User: What surface does this 69-residue minibinder cover on its target, the H3 lysine-79 specific histone-lysine N-methyltransferase of Phytophthora infestans?

Target, possibly a single domain: MLVRCYPDVFLDVGAGVGNVLAQVALTTKVRTCIGIEVRRDLVSLGRRCMQQLRKQYPRLSKVLLKQVDVRDVSMSRHSPICEATIVFANIFLFEEDAKLIVSRELSAMPEARVIVLTSLFCTRHRSSCSEPYCKSWKLDHQLEVQCSWKATPHPIYIYRKKL

Starting binder: DLLNMFQYGVQLGFIIAGEDASAEEQIEIVESSYEVYSLLAESAGDEEAKEAIEETKEEIIEIIEELAQ

Predicted complex (target, then binder):
């Protein structure tokens, strides 16, 4: 019997030193964990930490942490970033122009099935919004409730691709 | 903030595992996440974070078990 299984590829936008990347790599069955971070000092520190931990936790070999500025690199077109199927973007503290760029690029990700944000795609919350990300993605309130059993400083918003 | 990152990672683990994940699978994700973050908090010497993460882990597991009834 043939069973087709396409393991997920995880992307963390604004990955910092890679804490979330390490956690996802160790607790899930994703094929790859990709992190992008603009601050070179954080990327350097994160890579060093991952290298030290690899001996005890071999699955951390699946973590790729890259110095990337979303203003300069198209996430939806740049390999291997564009292969992501599950995206986390902790964008609460991003400047508004960067939030807009991320929102538009994430909505255009060709393989993405779930996008998790710390800020809404559309801040106006209008059902008639014509932005591409409002047309292609729907907010999944059921997963938000299921995942929110303790207050965090910033809520998460889970988007699924419309069929 | 180590506690916030722990919680985000648990939520991401649930999302990746999917809606049909069993209570047992969800508890395994929480416990594995706790092991990672307990080591990070201990390494940083942050006893307050370690205690908060442990308490939060126990609360999450209790909720999962309650919902499975």
């Amino acid at each position: 019997m043939l069973v087709r299984c396409y393991p997920d590829v995880f992307l963390d936008v604004g990955a910092g030193v890679g804490n979330v990347l390490a956690q996802v790599a160790l607790t899930t069955k994703v094929r790859t964990c990709i992190g992008i971070e603009v601050r070179r000092d954080l990327v350097s520190l994160g890579r060093r930490c991952m290298q030290q931990l690899r001996k005890q936790y071999p699955r951390l070999s699946k973590v790729l942490l890259k110095q990337v500025d979303v203003r300069d690199v198209s996430m939806s077109r740049h390999s291997p970033i564009c292969e992501a199927t599950i995206v986390f973007a902790n964008i609460f503290l991003f400047e508004e122009d960067a939030k807009l760029i991320v929102s538009r690029e994430l909505s255009a990700m060709p393989e993405a099935r779930v996008i998790v944000l710390t800020s809404l795609f559309c801040t106006r919350h209008r059902s008639s919004c014509s932005e591409p990300y409002c047309k292609s993605w729907k907010l999944d309130h059921q997963l938000e409730v299921q995942c929110s059993w303790k207050a965090t400083p910033h809520p998460i918003y889970i988007y699924r691709k419309k069929l | 903030d180590l506690l916030n990152m722990f919680q985000y990672g648990v939520q991401l683990g649930f999302i990746i595992a999917g809606e049909d994940a069993s209570a047992e699978e969800q508890i395994e994700i929480v416990e594995s996440s706790y092991e990672v973050y307990s080591l990070l908090a201990e390494s940083a010497g942050d006893e307050e974070a370690k205690e908060a993460i442990e308490e939060t882990k126990e609360e999450i597991i209790e909720i999962i078990e309650e919902l499975a009834q």

Model: It covers a largely hydrophobic stretch of sheet and the neighboring helices and loops. Binder helix 1 lays Tyr8, Leu12, Ile15 and Ile16 across strand residues including target Ile86, Phe88, Ile156 and Ile158. Helix 2 meets the area around target Gln23, and helix 3 reaches target Trp149 and Lys150. All structures and outcomes here are computed, and none is measured.

User: Should I expect L40Q to boost binding?

Model: No, expect about the same binding. Binder Leu40, in helix 2, rests against target Asn19. Glutamine only grazes it, and binder Leu39 loses contact with target Tyr57, apparently at little net cost. The starting design remains the reference, the best so far and the basis for each new variant.

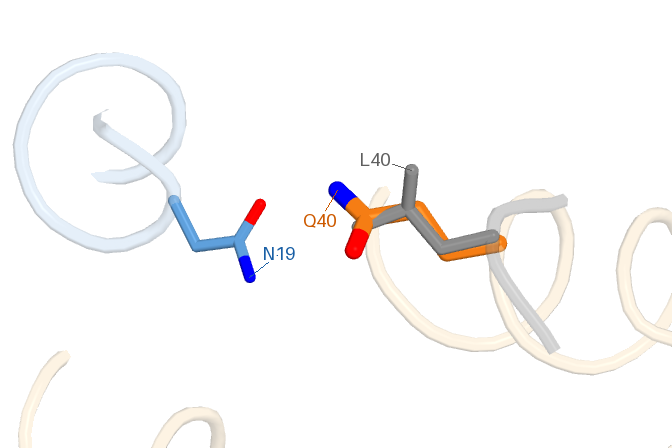
L40Q near target Asn19, with the old side chain gray, the new one orange and target residues blue. Here and below, any dashes link polar atoms that lie close in one sampled model; the text follows the consensus of the predictions, so the two can differ.

User: Is the Q7A variant predicted to be the better binder?

Model: No, it is predicted to be comparable, so the reference stays. Binder Gln7, in helix 1, lies against target Thr152, while alanine finds no lasting partner. That contact seems dispensable.

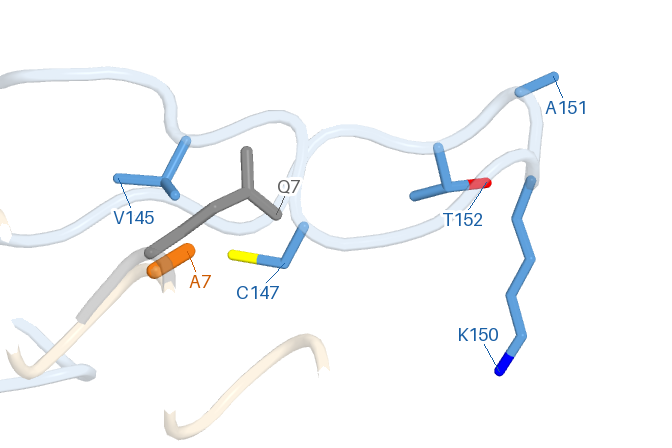
Q7A with target Val145, Cys147 and Thr152.

User: Does I15N undermine what the reference already does well?

Model: Yes, it weakens predicted binding. Binder Ile15, in helix 1, meets target Ile158 on the sheet, and with asparagine the binder cannot be placed reliably. A polar amide probably pays to shed water here without finding hydrogen bonds in return.

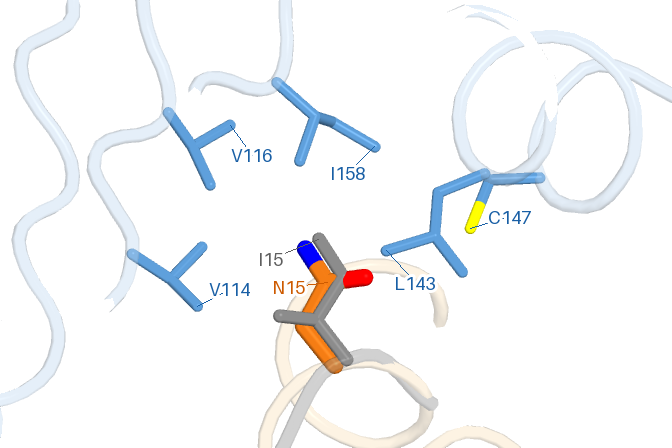
I15N laid onto the reference pose, with target Val114, Val116 and Ile158.

User: Compared with the reference, does G9A improve binding?

Model: No, predicted binding declines. Binder Gly9, in helix 1, just brushes target Gln23, and the alanine variant has no dependable binding position. There may be too little room even for a methyl group.

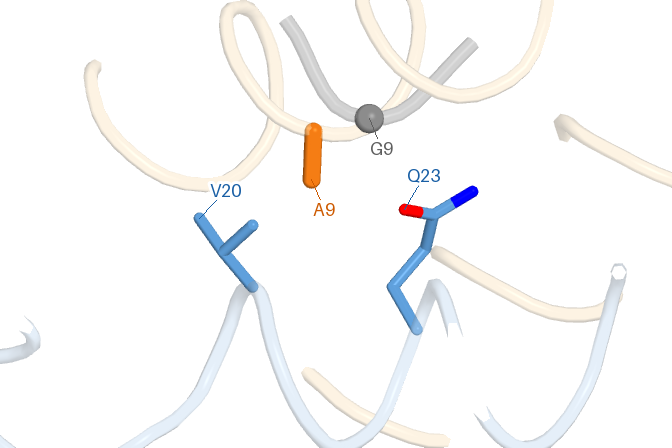
G9A with target Val20 and Gln23.

User: What does G13A do to affinity?

Model: It raises predicted affinity, and this variant becomes the reference. Binder Gly13, in helix 1, skims target Thr28; alanine skims both Thr27 and Thr28, while binder Leu12 loses contact with target Val24. These shifts explain little, so the gain may come from alanine's greater preference for a helix.

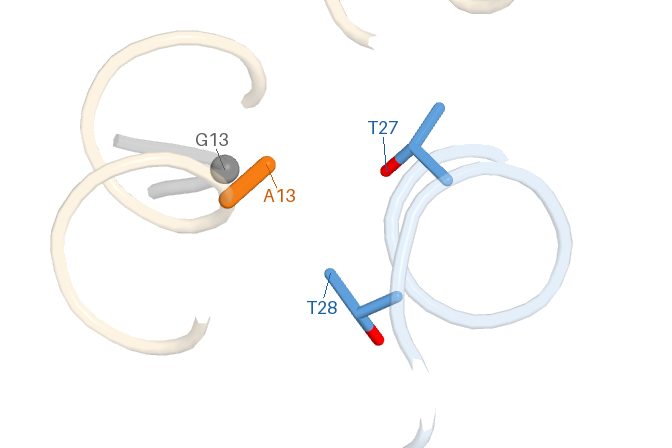
G13A with target Thr27 and Thr28.

User: Does the F14T variant bind more tightly than the reference?

Model: No, less tightly in the prediction. Binder Phe14, in helix 1, contacts target Trp149 in the starting design but has no stable partner in this reference. Threonine grazes Trp149, binder Ile60 and Ile63 regain that ring, and binder Gln7 regains target Thr152. Those gains do not explain a decline; threonine's branching near the backbone may weaken the helix.

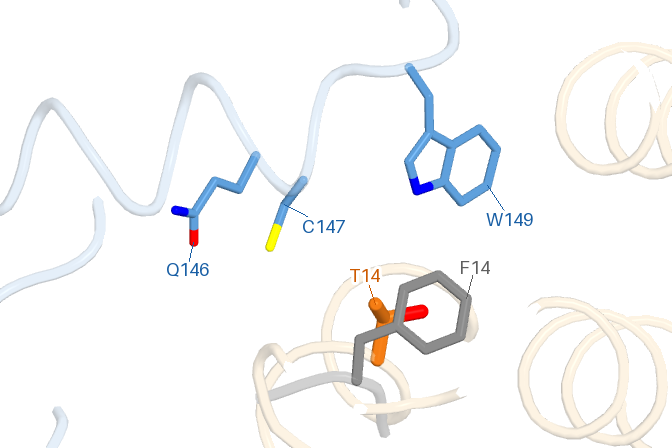
F14T with target Gln146, Cys147 and Trp149.

User: Should I expect a boost from Q7E?

Model: No, expect a decline. Binder Gln7 now only brushes target Ser148, and glutamate makes no persistent contact. Since alanine is tolerated in the starting design, the added negative charge is a likelier cause than the lost touch.

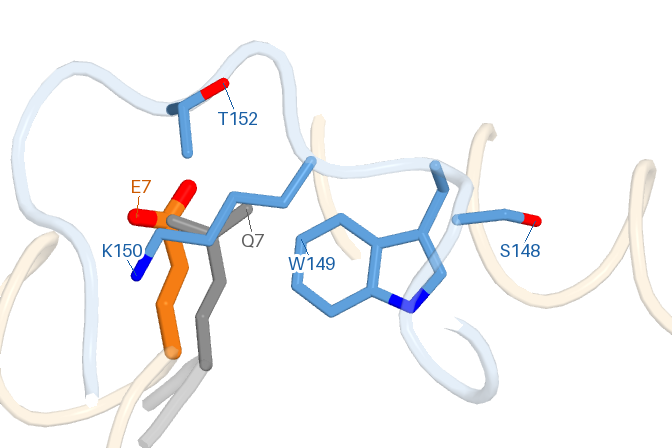
Q7E with target Ser148, Trp149, Lys150 and Thr152.

User: Is F14P predicted to make a better binder?

Model: No, a far worse one. Binder Phe14 has no firm target contact to lose, yet proline leaves the whole placement uncertain. Proline lacks the backbone hydrogen needed for helical hydrogen bonding, so it probably distorts helix 1.

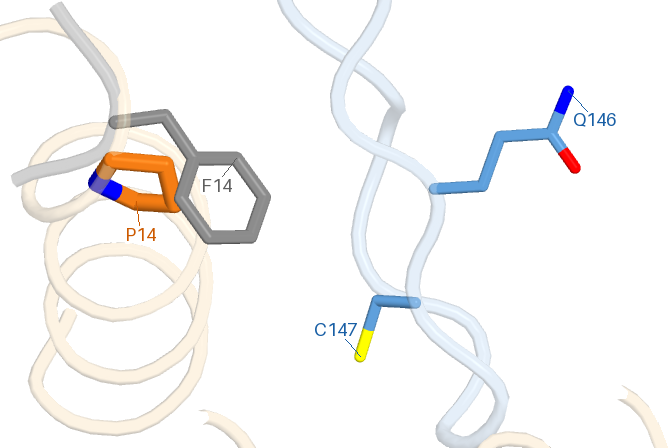
F14P with target Gln146 and Cys147.

User: Does L40A undermine the reference?

Model: No, it builds on it with a large predicted gain, making G13A/L40A the reference. Binder Leu40's packing against target Asn19 shrinks to a light touch. Binder Ile60 and Ile63 settle against target Trp149, while binder Val36 leaves target Leu26. Glutamine also loosens the Asn19 contact without any benefit, so alanine's small size or helix preference may be what helps.

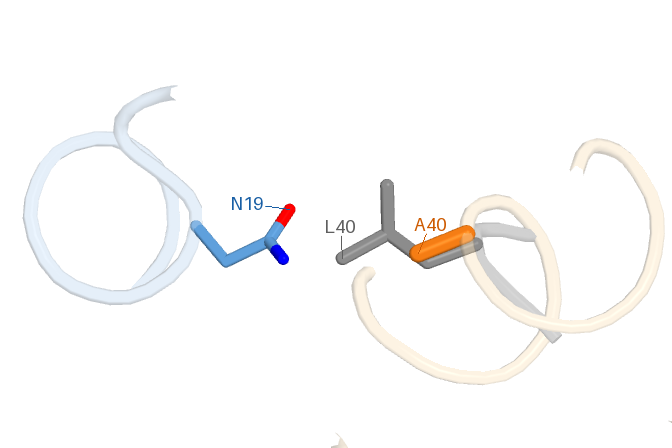
L40A with target Asn19.

User: Does S32K improve binding over this reference?

Model: Yes, modelled binding improves, and the mutation is carried forward. Binder Ser32, in helix 2, hardly reaches target Thr27. Lysine sits near target Arg59, a pairing of like charges that cannot itself explain a gain. The benefit may be indirect: binder Glu35 now packs against and hydrogen-bonds to target Tyr57, and binder Gln11 reaches target Leu143, although binder Ile60 and Ile63 release target Trp149.

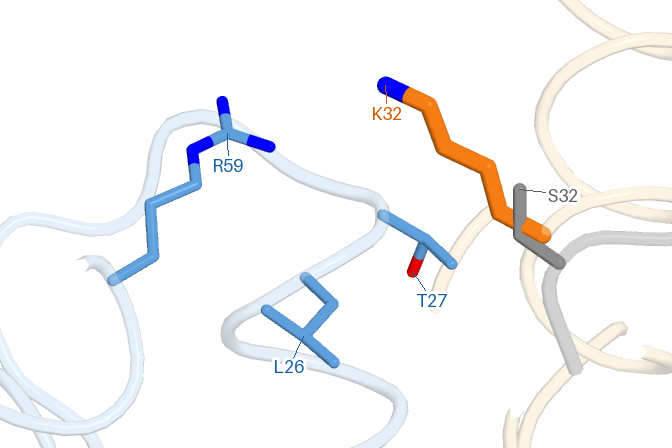
S32K with target Leu26, Thr27 and Arg59.

User: What does Y8F do to affinity?

Model: It sharply reduces predicted affinity. Binder Tyr8, in helix 1, nestles among target Phe88, Thr118, Val145 and Ile156, of which phenylalanine keeps only Phe88 and Ile156. Binder Met5 loses target Val20, binder Gln11 loses target Leu143, and the backbone hydrogen bond between binder Phe6 and target Gln23 disappears. Binder Leu12 and Ile16 gain target Val24, suggesting that the helix sits differently without the hydroxyl.

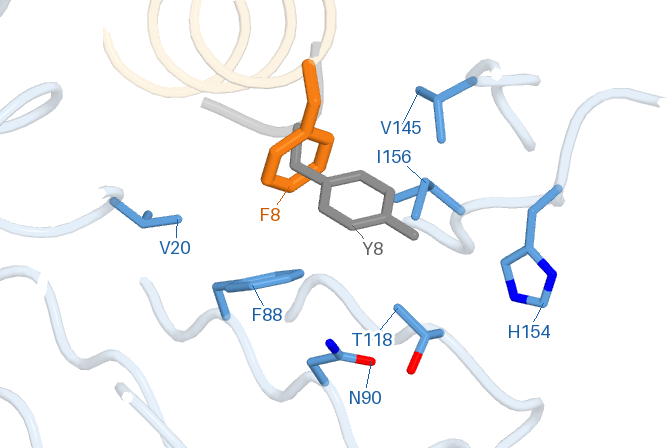
Y8F with target Phe88, Thr118, Val145 and Ile156.

User: Does the Y8H variant bind more tightly than the reference?

Model: No, it is computed to bind about as tightly, so binder Tyr8 stays. Histidine also keeps only target Phe88 and Ile156. Binder Gln7 loses target Val145, binder Gln11 trades target Leu143 for Cys147 and Trp149, and binder Glu59 forms a salt bridge with target Lys150. The new contacts may compensate, or the site may prefer a ring with a polar group, which phenylalanine lacks.

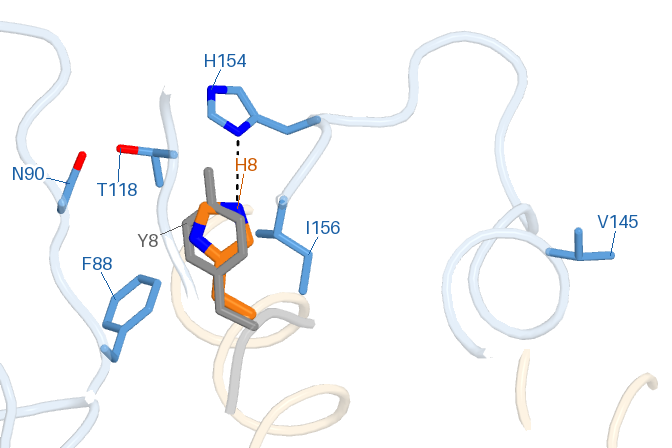
Y8H with target Phe88, Asn90, His154 and Ile156.

User: Should I expect D1H to boost binding?

Model: No, expect no real change, and the reference stands. Binder Asp1, at the chain's tip ahead of helix 1, skims target Ser148, and histidine has no regular partner. The position looks peripheral.

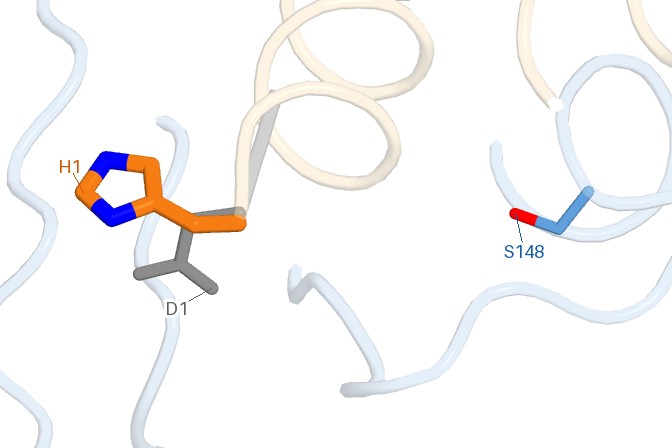
D1H with target Ser148.

User: Is the A13L variant predicted to be the better binder?

Model: No, it is predicted to be much worse. Binder Ala13 lightly touches target Thr27 and Thr28, whereas leucine yields no trustworthy arrangement of the complex. With alanine outperforming both glycine and leucine, the space seems to fit a methyl group but not a bulky side chain.

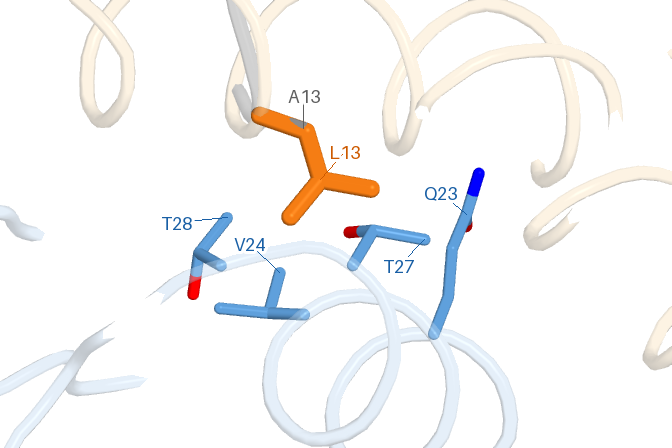
A13L laid onto the reference pose, with target Gln23, Val24, Thr27 and Thr28.

User: Does D20W undermine what the reference does well?

Model: Yes, predicted binding suffers. Neither Asp20 nor tryptophan in this binder loop holds a target contact, but binder Glu35 loses its hydrogen bond and packing with target Tyr57. Replacing a loop-friendly charged residue with a large ring may shift helix 2, though the contacts do not show how.

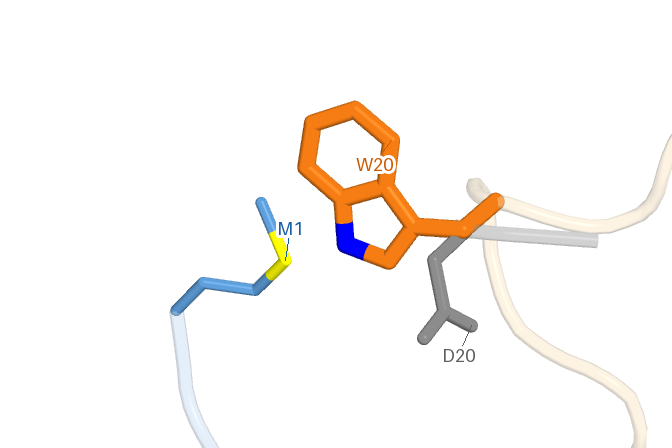
D20W with target Met1.

User: Against the reference, does Q11N improve binding?

Model: No, predicted binding is on a par, and the mutation is not kept. Binder Gln11, in helix 1, spans target Leu143 and Ile156. The shorter asparagine reaches only Ile156, which suggests that the Leu143 contact contributes little.

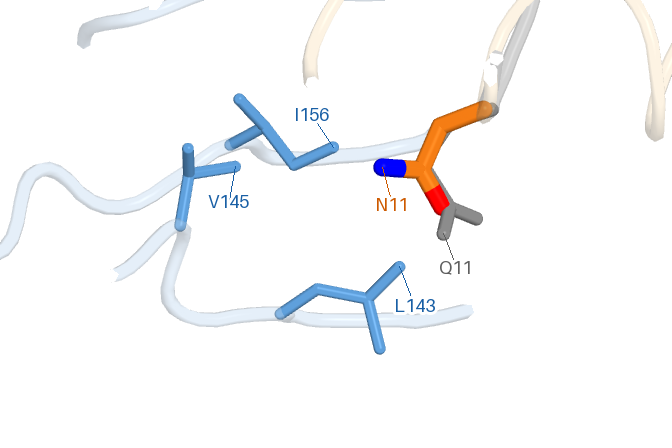
Q11N with target Leu143, Val145 and Ile156.

User: What does S33R do to affinity?

Model: It greatly lowers predicted affinity. Binder Ser33, in helix 2, fits against target Gln23 and hydrogen-bonds to it. With arginine no convincing binding mode emerges, probably because the long, charged side chain crowds this close polar contact.

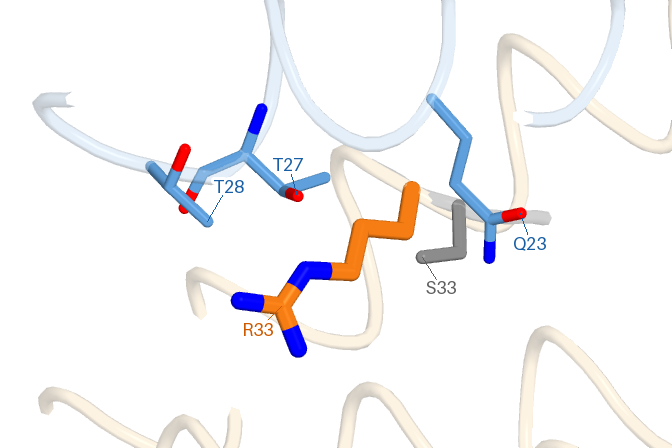
S33R laid onto the reference pose, with target Gln23, Thr27 and Thr28.

User: Which design comes out best overall?

Model: The G13A/S32K/L40A variant, which is predicted to bind far better than the starting design, with a confidently modelled interface.

Its sequence is: DLLNMFQYGVQLAFIIAGEDASAEEQIEIVEKSYEVYSLAAESAGDEEAKEAIEETKEEIIEIIEELAQ

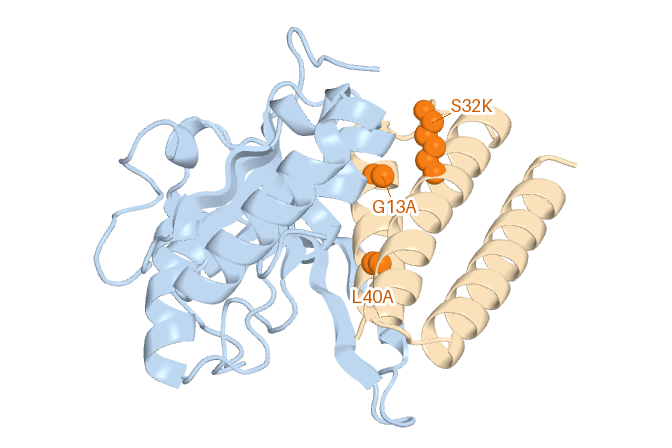
The final complex, with the target pale blue, the binder pale orange and the G13A/S32K/L40A side chains as orange spheres.

User: What does this target want from a binder?

Model: The predictions favor an intact helix 1 with a hydrophobic face toward the sheet. Binder Leu12 meets target Phe10, Phe88 and Val116; binder Ile15 meets target Val114 and Ile158; and binder Ile16 meets target Thr28, Val30 and Ile86. Binder position 8 does best with a ring bearing a polar group, either tyrosine or histidine.

Beside that patch, target Gln23 anchors hydrogen bonds with binder Ser33 and Tyr37, plus a backbone bond with binder Phe6, while binder Glu35 and Leu39 engage target Tyr57. Of all these binder positions, only 8, 15 and 33 are tested by mutation; the case for the others rests on modelled contacts.

Small side chains are favored at binder Gly9, Ala13, Ser33 and Ala40, and lysine at 32 helps, perhaps indirectly. Binder positions 1, 7 and 11 tolerate histidine, alanine and asparagine, respectively. The predictions argue against extra bulk at 9 or 33, leucine at 13, phenylalanine at 8, asparagine at 15, glutamate at 7, tryptophan at 20, and poor helix formers such as threonine or proline at 14.